The target was a bacterial PLAT domain-containing protein.

Target sequence: MNTVTMAVTNQLNAPVGGSFLVRNSGGYVSRFSVSYKFEGQDFSKDSGEFTAGVNKSISIPAGATEIHLKVEEAWFIGSWSTIFTQDFNSPVTKCYEISGTTLNPSWKEISC

Starting binder sequence: NIMKKLKKLARKFGVSLSKVIGQYNFIMYAAKDPKLRRKIKAKLRKQIKTQPDPDIRDFHKDLLAMLN

Predicted complex (target, then binder):
Amino acid sequence: MNTVTMAVTNQLNAPVGGSFLVRNSGGYVSRFSVSYKFEGQDFSKDSGEFTAGVNKSISIPAGATEIHLKVEEAWFIGSWSTIFTQDFNSPVTKCYEISGTTLNPSWKEISC
Amino acid sequence: NIMKKLKKLARKFGVSLSKVIGQYNFIMYAAKDPKLRRKIKAKLRKQIKTQPDPDIRDFHKDLLAMLN
């Protein structure tokens, strides 16, 4: 067995990371955050604020657990409403579209 | 005075007053529809319970009273 073969074999057995993408198609400012456990520690990543027509992505490291996604929209200054949340035991790659208005937001999973 | 409170919020968050007034006007316009009015009141009650900022909480109390 040569070095190239061993490297390919190891890659096939390695844990895989993931990501979340959120496309804002709504009439509002949005943000989302991802929290997770990794190597015994708690982490949190935030997309920052983004508006209609913008996509944002957050990556999840391989080996992460207790993954919590929270997607929010601003309906008034300093005031955020949750559109939806998702929980995962291990990294996934998921894409979402958020839409509607500040008072009637909607969401759906979409193809990446 | 609602305008005084809107000015205070604009200064506090570093946002133009016209933007804050626009958000207020949109909420008051949307509240003319009974379904949206109920939703706005529910959002205000939640914010009053959970919002840590006393200025936002105070404004939300005034807004809720205006919608009752």
């Amino acid at each position: 067995m040569n070095t190239v073969t061993m490297a390919v074999t190891n890659q096939l057995n390695a844990p895989v990371g993931g990501s979340f993408l959120v496309r804002n198609s709504g009439g509002y400012v949005s943000r989302f955050s991802v929290s997770y456990k990794f190597e015994g520690q708690d982490f949190s990543k935030d997309s920052g604020e983004f508006t209609a027509g913008v996509n944002k992505s957050i990556s999840i490291p391989a080996g992460a657990t207790e993954i919590h996604l929270k997607v929010e929209e601003a309906w008034f200054i300093g005031s955020w409403s949750t559109i939806f949340t998702q929980d995962f035991n291990s990294p996934v790659t998921k894409c979402y579209e958020i839409s509607g208005t500040t008072l009637n937001p909607s969401w759906k999973e979409i193809s990446c | 005075n609602i305008m005084k409170k809107l000015k205070k919020l604009a200064r506090k968050f570093g946002v133009s007053l016209s933007k804050v007034i626009g958000q207020y006007n949109f909420i008051m316009y949307a509240a003319k529809d009974p379904k949206l009015r109920r939703k706005i009141k529910a959002k205000l009650r939640k914010q009053i319970k959970t919002q840590p900022d006393p200025d936002i909480r105070d404004f939300h109390k005034d807004l809720l009273a205006m919608l009752n």

All structures and binding effects here came from computation, not measurement.

The first mutant, with leucine in place of the binder's Val20 and histidine in place of Phe26, was predicted to weaken binding. Val20 had rested against the target's Ile77, and Phe26 against its Leu103. The mutant could not be placed reliably on the target, so its contacts were unknown, though a polar histidine may have been a poor partner for leucine. The starting design remained the baseline.

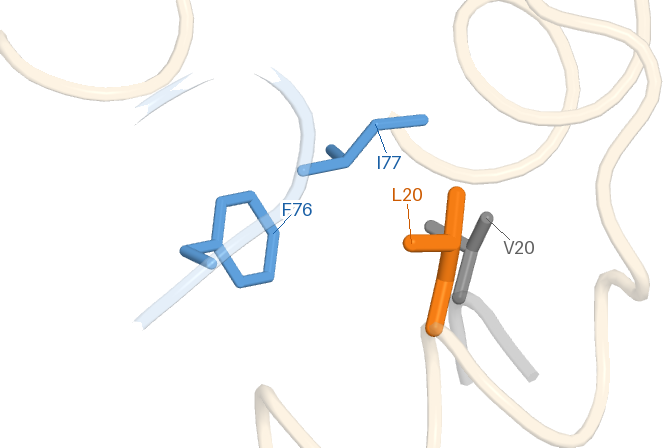
Leucine (orange) in place of the binder's Val20 (gray), with the target's Phe76 and Ile77 in blue. These views use one predicted model apiece and draw its polar contacts as dashes; some don't hold up in repeat predictions, and the text doesn't count them.

Adding tyrosine in place of Leu6 and leucine in place of Gln23 loosened the baseline's predicted grip. Leu6 had only grazed the target's Phe76, while Gln23 lay against that ring and hydrogen-bonded to the backbone of neighboring Ile77. Leucine's side chain cannot make that bond, but with two mutations and no trustworthy model, the cause stayed open.

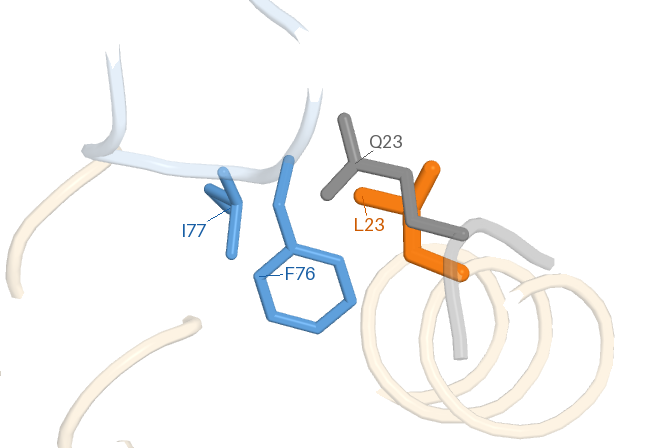
Leucine in place of Gln23, with the target's Phe76 and Ile77.

Tryptophan in place of Leu44 produced weaker computed binding. This leucine, in the binder's third helix, had sat against the target's Trp75. No clear binding arrangement emerged for the mutant, perhaps because the much larger side chain did not fit there.

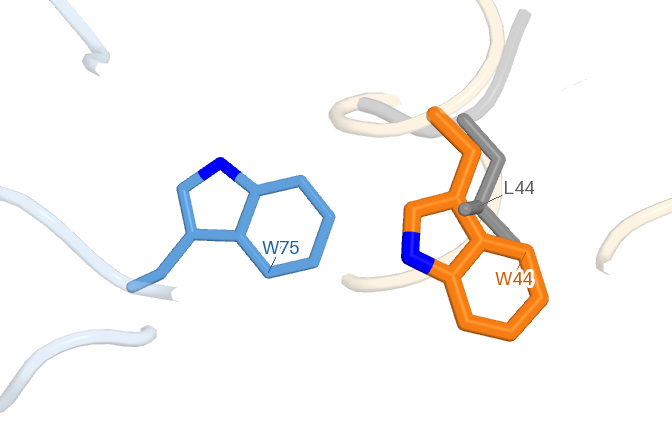
Tryptophan in place of Leu44, with the target's Trp75.

The predicted outcome for valine in place of Leu9 and threonine in place of Lys43 was a loss. Leu9 had only brushed the target, but Lys43 had lain against the target's Trp75 and Leu103 and hydrogen-bonded to its Ser81. The new contacts were uncertain, though threonine was probably too short to do all those jobs.

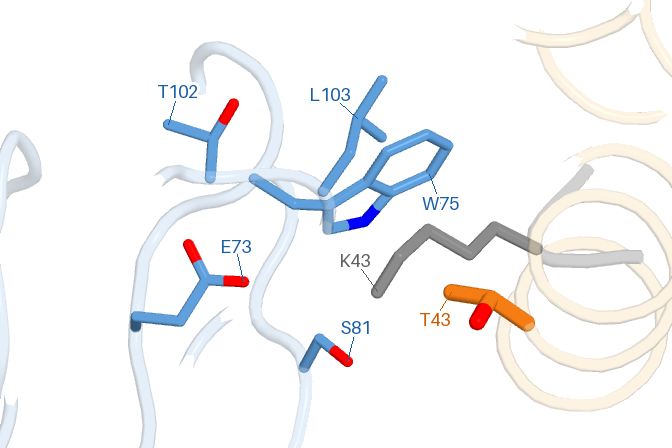
Threonine in place of Lys43, with target residues including Trp75, Ser81 and Leu103.

Glutamine in place of Lys39, with valine in place of Ile40, was expected to be neutral for binding. Lys39 had hydrogen-bonded to the target's Asn104 and Leu103 backbone, which glutamine hardly reached. Valine kept the nonpolar contact with Leu103, however, and the binder's Leu9 and Val20 settled against the target's Phe76, possibly compensating. Neither mutation was kept.

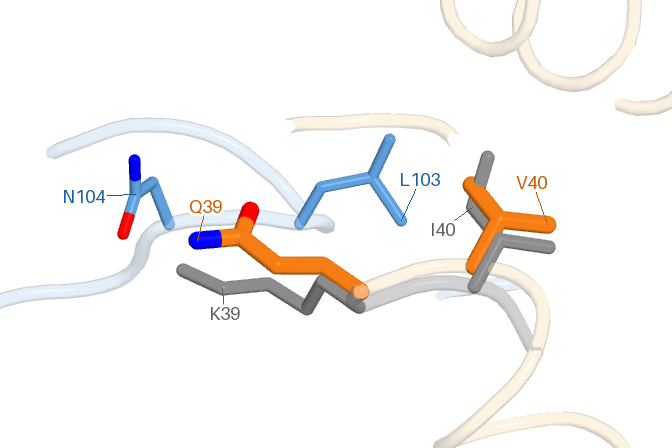
Glutamine in place of Lys39 and valine in place of Ile40, with the target's Leu103 and Asn104.

Tyrosine in place of Ile40 and serine in place of Lys43 were predicted to weaken binding greatly. Both original residues had touched the target's Leu103, and the mutant had no dependable position on the target. Tyrosine may have crowded that loop, while serine lacked lysine's reach toward the target's Trp75 and Ser81.

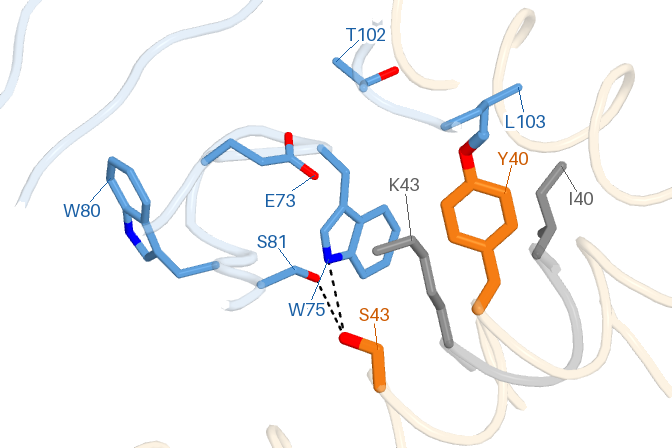
Serine in place of Lys43 and tyrosine in place of Ile40, with target residues including Trp75, Ser81 and Leu103.

Putting tryptophan in place of Gln47 loosened the modelled grip. Gln47, in the third helix, had leaned on the target's Ser79. Where the tryptophan went was unresolved, but a bulky ring plausibly suited that small polar neighbor less well than a flexible amide did.

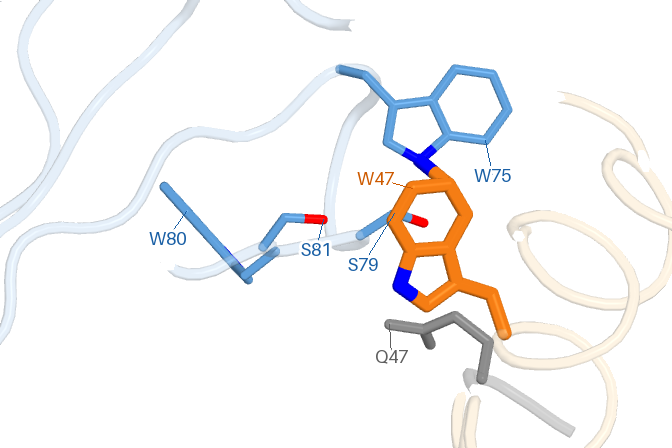
Tryptophan in place of Gln47, with the target's Trp75, Ser79, Trp80 and Ser81.

Isoleucine in place of Leu36, together with arginine in place of Gln47, gave weaker predicted binding. Leu36 had only skimmed the target's Leu103 and Asn104, and the mutant's contacts could not be assigned. A second setback involving Gln47 hinted that larger side chains fit poorly beside the target's Ser79, although arginine was not tested alone.

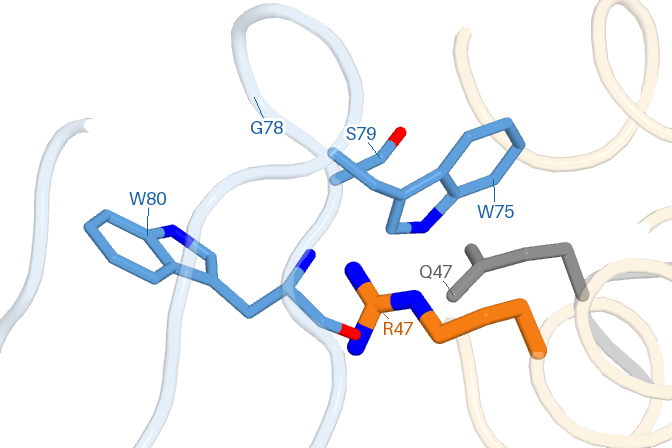
Arginine in place of Gln47, with the target's Trp75, Gly78, Ser79 and Trp80.

For leucine in place of Ile27 and asparagine in place of Gln51, the computed result was a gain. Leucine, which branches farther from the backbone, kept isoleucine's contacts with the target's Trp75 and Phe76 and also reached its Leu103. In a binder loop, Gln51 had scarcely met the target, whereas the shorter asparagine hydrogen-bonded to the target's Gly78 backbone. Either could have helped, and both entered the baseline.

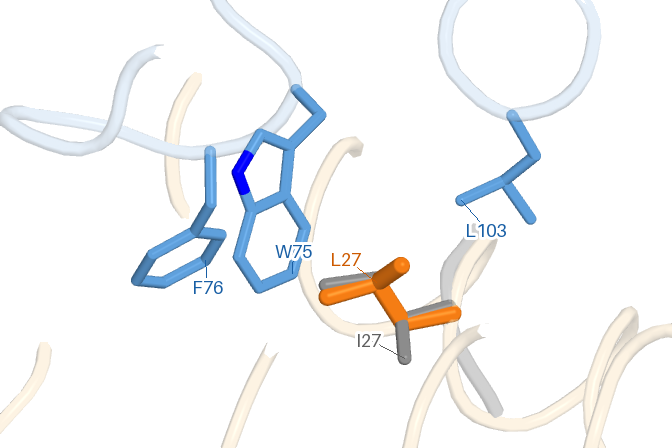
Leucine in place of Ile27, with the target's Trp75, Phe76 and Leu103.

Tyrosine in place of Ala30 and phenylalanine in place of His60 appeared neutral for predicted binding. Tyrosine pressed against the target's Leu103, which alanine had hardly touched. Phenylalanine kept histidine's contacts with the target's Trp75, Phe76 and Ser79 but lost the hydrogen bond to that serine. The binder's Lys43 also gained a salt bridge to the target's Glu73. These changes may have cancelled out, and the baseline stood.

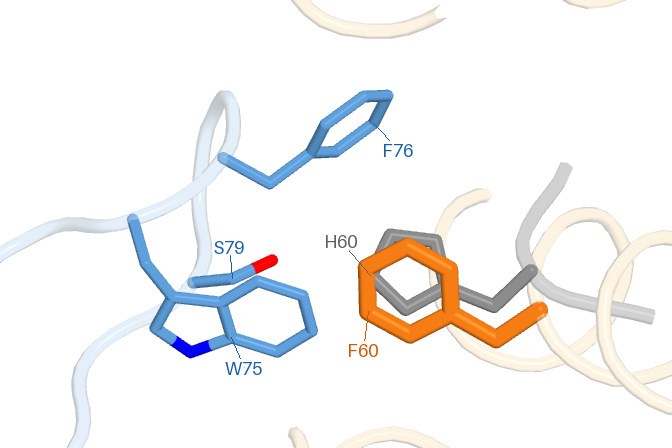
Phenylalanine in place of His60, with the target's Trp75, Phe76 and Ser79.

Leucine in place of Gln23, now with asparagine in place of His60, was predicted to weaken binding. Leucine touched the target's Phe76 and Ile77 but lost the backbone hydrogen bond. Asparagine gave up histidine's contacts with the target's Trp75 and Phe76, along with its bond to Ser79. Elsewhere, the binder's Tyr24 met Phe76 while its Leu9 left Ile77. Since phenylalanine had been tolerated at position 60, losing the ring there was a plausible cause.

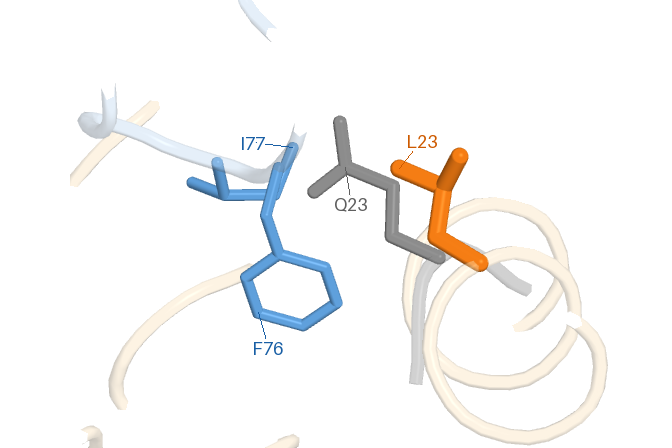
Leucine in place of Gln23, with the target's Phe76 and Ile77.

Introducing valine in place of Ile21 and alanine in place of Phe59 improved the predicted grip. Position 21 made no lasting target contact before or after, and alanine gave up Phe59's contact with the target's Phe76. However, the binder's Leu63 now met that ring, and its Gln47 traded contact with the target's Trp75 for a hydrogen bond to Ser79. Removing bulk may have let the fourth helix settle better, though the contacts did not clearly explain the gain. Both mutations were carried forward.

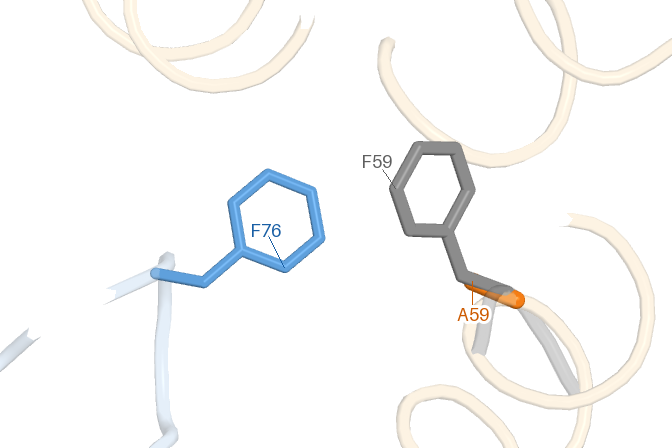
Alanine in place of Phe59, with the target's Phe76.

Alanine in place of Lys39 and threonine in place of Ile40 produced far weaker modelled binding. Alanine lost lysine's hold on the target's Leu103 and Asn104, and threonine only grazed Leu103. A new contact between the binder's Leu6 and the target's Phe76 did not rescue the mutant. The earlier glutamine and valine pair had shed the same hydrogen bonds without evident cost, suggesting that nonpolar cover for Leu103 mattered more.

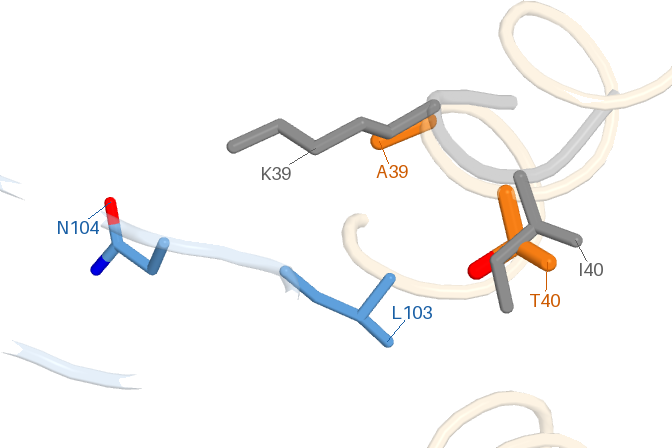
Alanine in place of Lys39 and threonine in place of Ile40, with the target's Leu103 and Asn104.

Against the baseline, phenylalanine in place of Val20 and isoleucine in place of Leu63 came out as a predicted loss. The two positions still touched the target's Ile77 and Phe76, respectively. But the binder's Phe13 lost the target's Gly78, and its Leu27 lost the target's Leu103, as though the new shapes had nudged the surfaces apart.

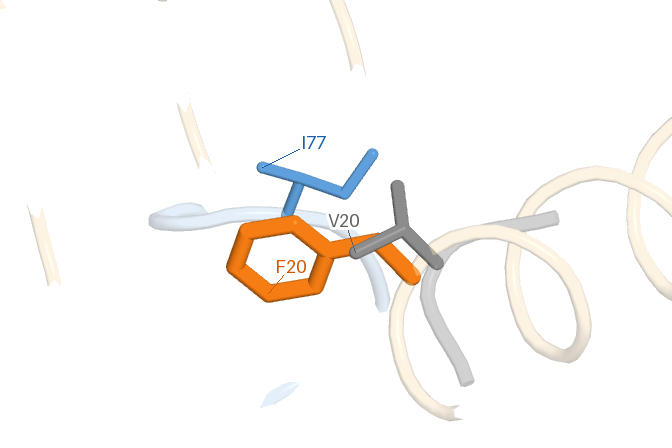
Phenylalanine in place of Val20, with the target's Ile77.

Methionine in place of Leu63 was expected to benefit binding. Like leucine, it lay against the target's Phe76, and the binder's Leu9 now joined it there. Gln47 returned to the target's Trp75, giving up its bond to Ser79. A flexible, unbranched side chain probably fitted around the aromatic ring better than a branched one. This mutant became the baseline.

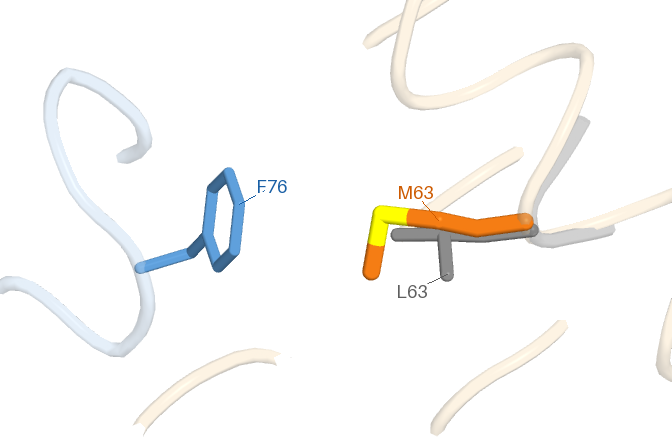
Methionine in place of Leu63, with the target's Phe76.

Alanine in place of Gln23 was predicted to leave binding about the same, and was not kept. Alanine still touched the target's Phe76, although the hydrogen bond to its Ile77 backbone vanished and the binder's Leu9 slipped off Phe76. The bond therefore looked dispensable, so the earlier losses with leucine here more likely reflected its shape or the accompanying mutations.

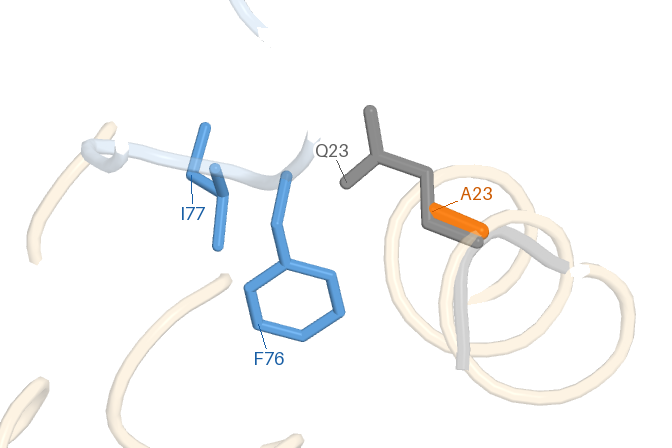
Alanine in place of Gln23, with the target's Phe76 and Ile77.

Putting threonine in place of Phe13 sharply loosened the computed grip. From the first helix, the phenylalanine had covered both Ile77 and Gly78 in a target loop, whereas threonine reached only Ile77. The binder's Gln47 also lost its contact with the target's Trp75 and a hydrogen bond to the Trp80 backbone. The broad ring may have seated the loop in a way that supported contacts farther away.

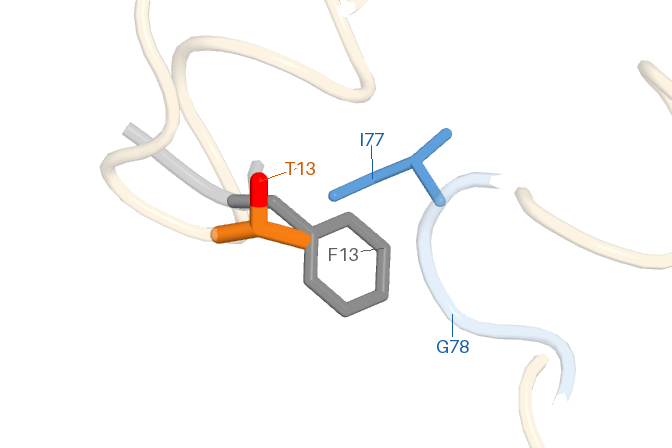
Threonine in place of Phe13, with the target's Ile77 and Gly78.

The predicted outcome for tyrosine in place of Phe26 and valine in place of Ile56 was a wash. Tyrosine stayed against the target's Leu103 and valine against its Gly78, which probably preserved enough of the fit, even though the binder's Lys39 no longer leaned on Leu103 and its His60 left the target's Trp75. Neither mutation was kept.

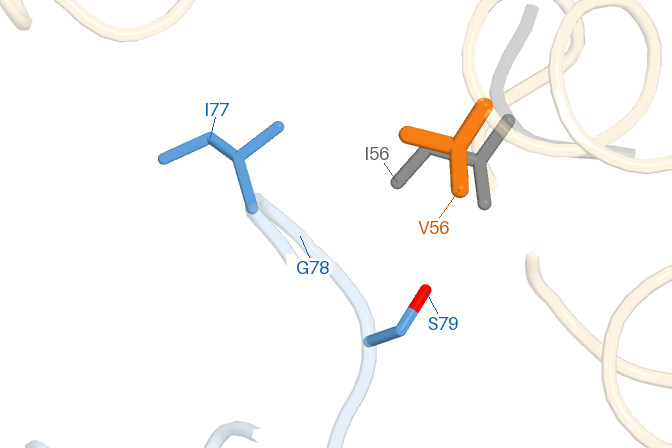
Valine in place of Ile56, with the target's Ile77, Gly78 and Ser79.

The best design overall carried Val21, Leu27, Asn51, Ala59 and Met63. It was predicted to bind far better than the start, with a confidently modelled interface.

Final binder sequence: NIMKKLKKLARKFGVSLSKVVGQYNFLMYAAKDPKLRRKIKAKLRKQIKTNPDPDIRDAHKDMLAMLN

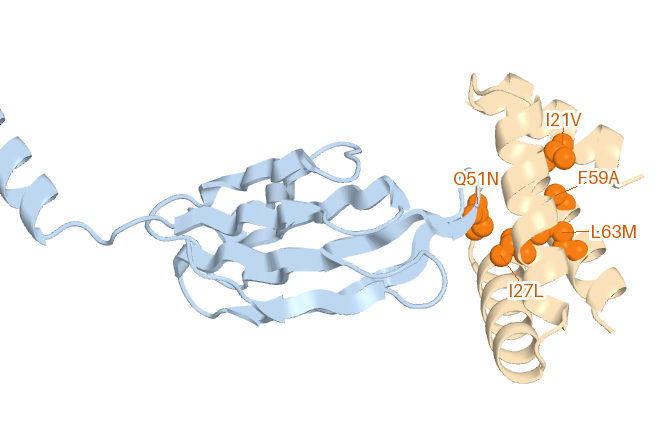
The final complex, with the target in pale blue, the binder in pale orange and side chains that differ from the start as orange spheres.

The predictions favored a binder that wrapped nonpolar side chains around two parts of the target, the stretch from Trp75 to Gly78 and the loop bearing Leu103. For the first, single mutations supported an aromatic ring at binder position 13, a flexible methionine at 63 and a moderately sized leucine at 44. Paired mutations suggested a compact valine at 20 and a ring at 60. For Leu103, the favored partners appeared to be phenylalanine or tyrosine at 26 and isoleucine or valine at 40, with lysine or glutamine alongside at 39. The binder's Leu27 and long Lys43 bridged the two regions.

Around that core, the predictions favored amides at binder positions 47 and 51 that reached the target's backbone, and a small residue at 59, although the changes at 51 and 59 were never tested alone. They argued against extra bulk at 44 and 47, and possibly at 20 and 40. The steepest predicted losses all involved small or polar replacements for side chains covering the target's loops, at binder positions 13, 39, 40 or 43.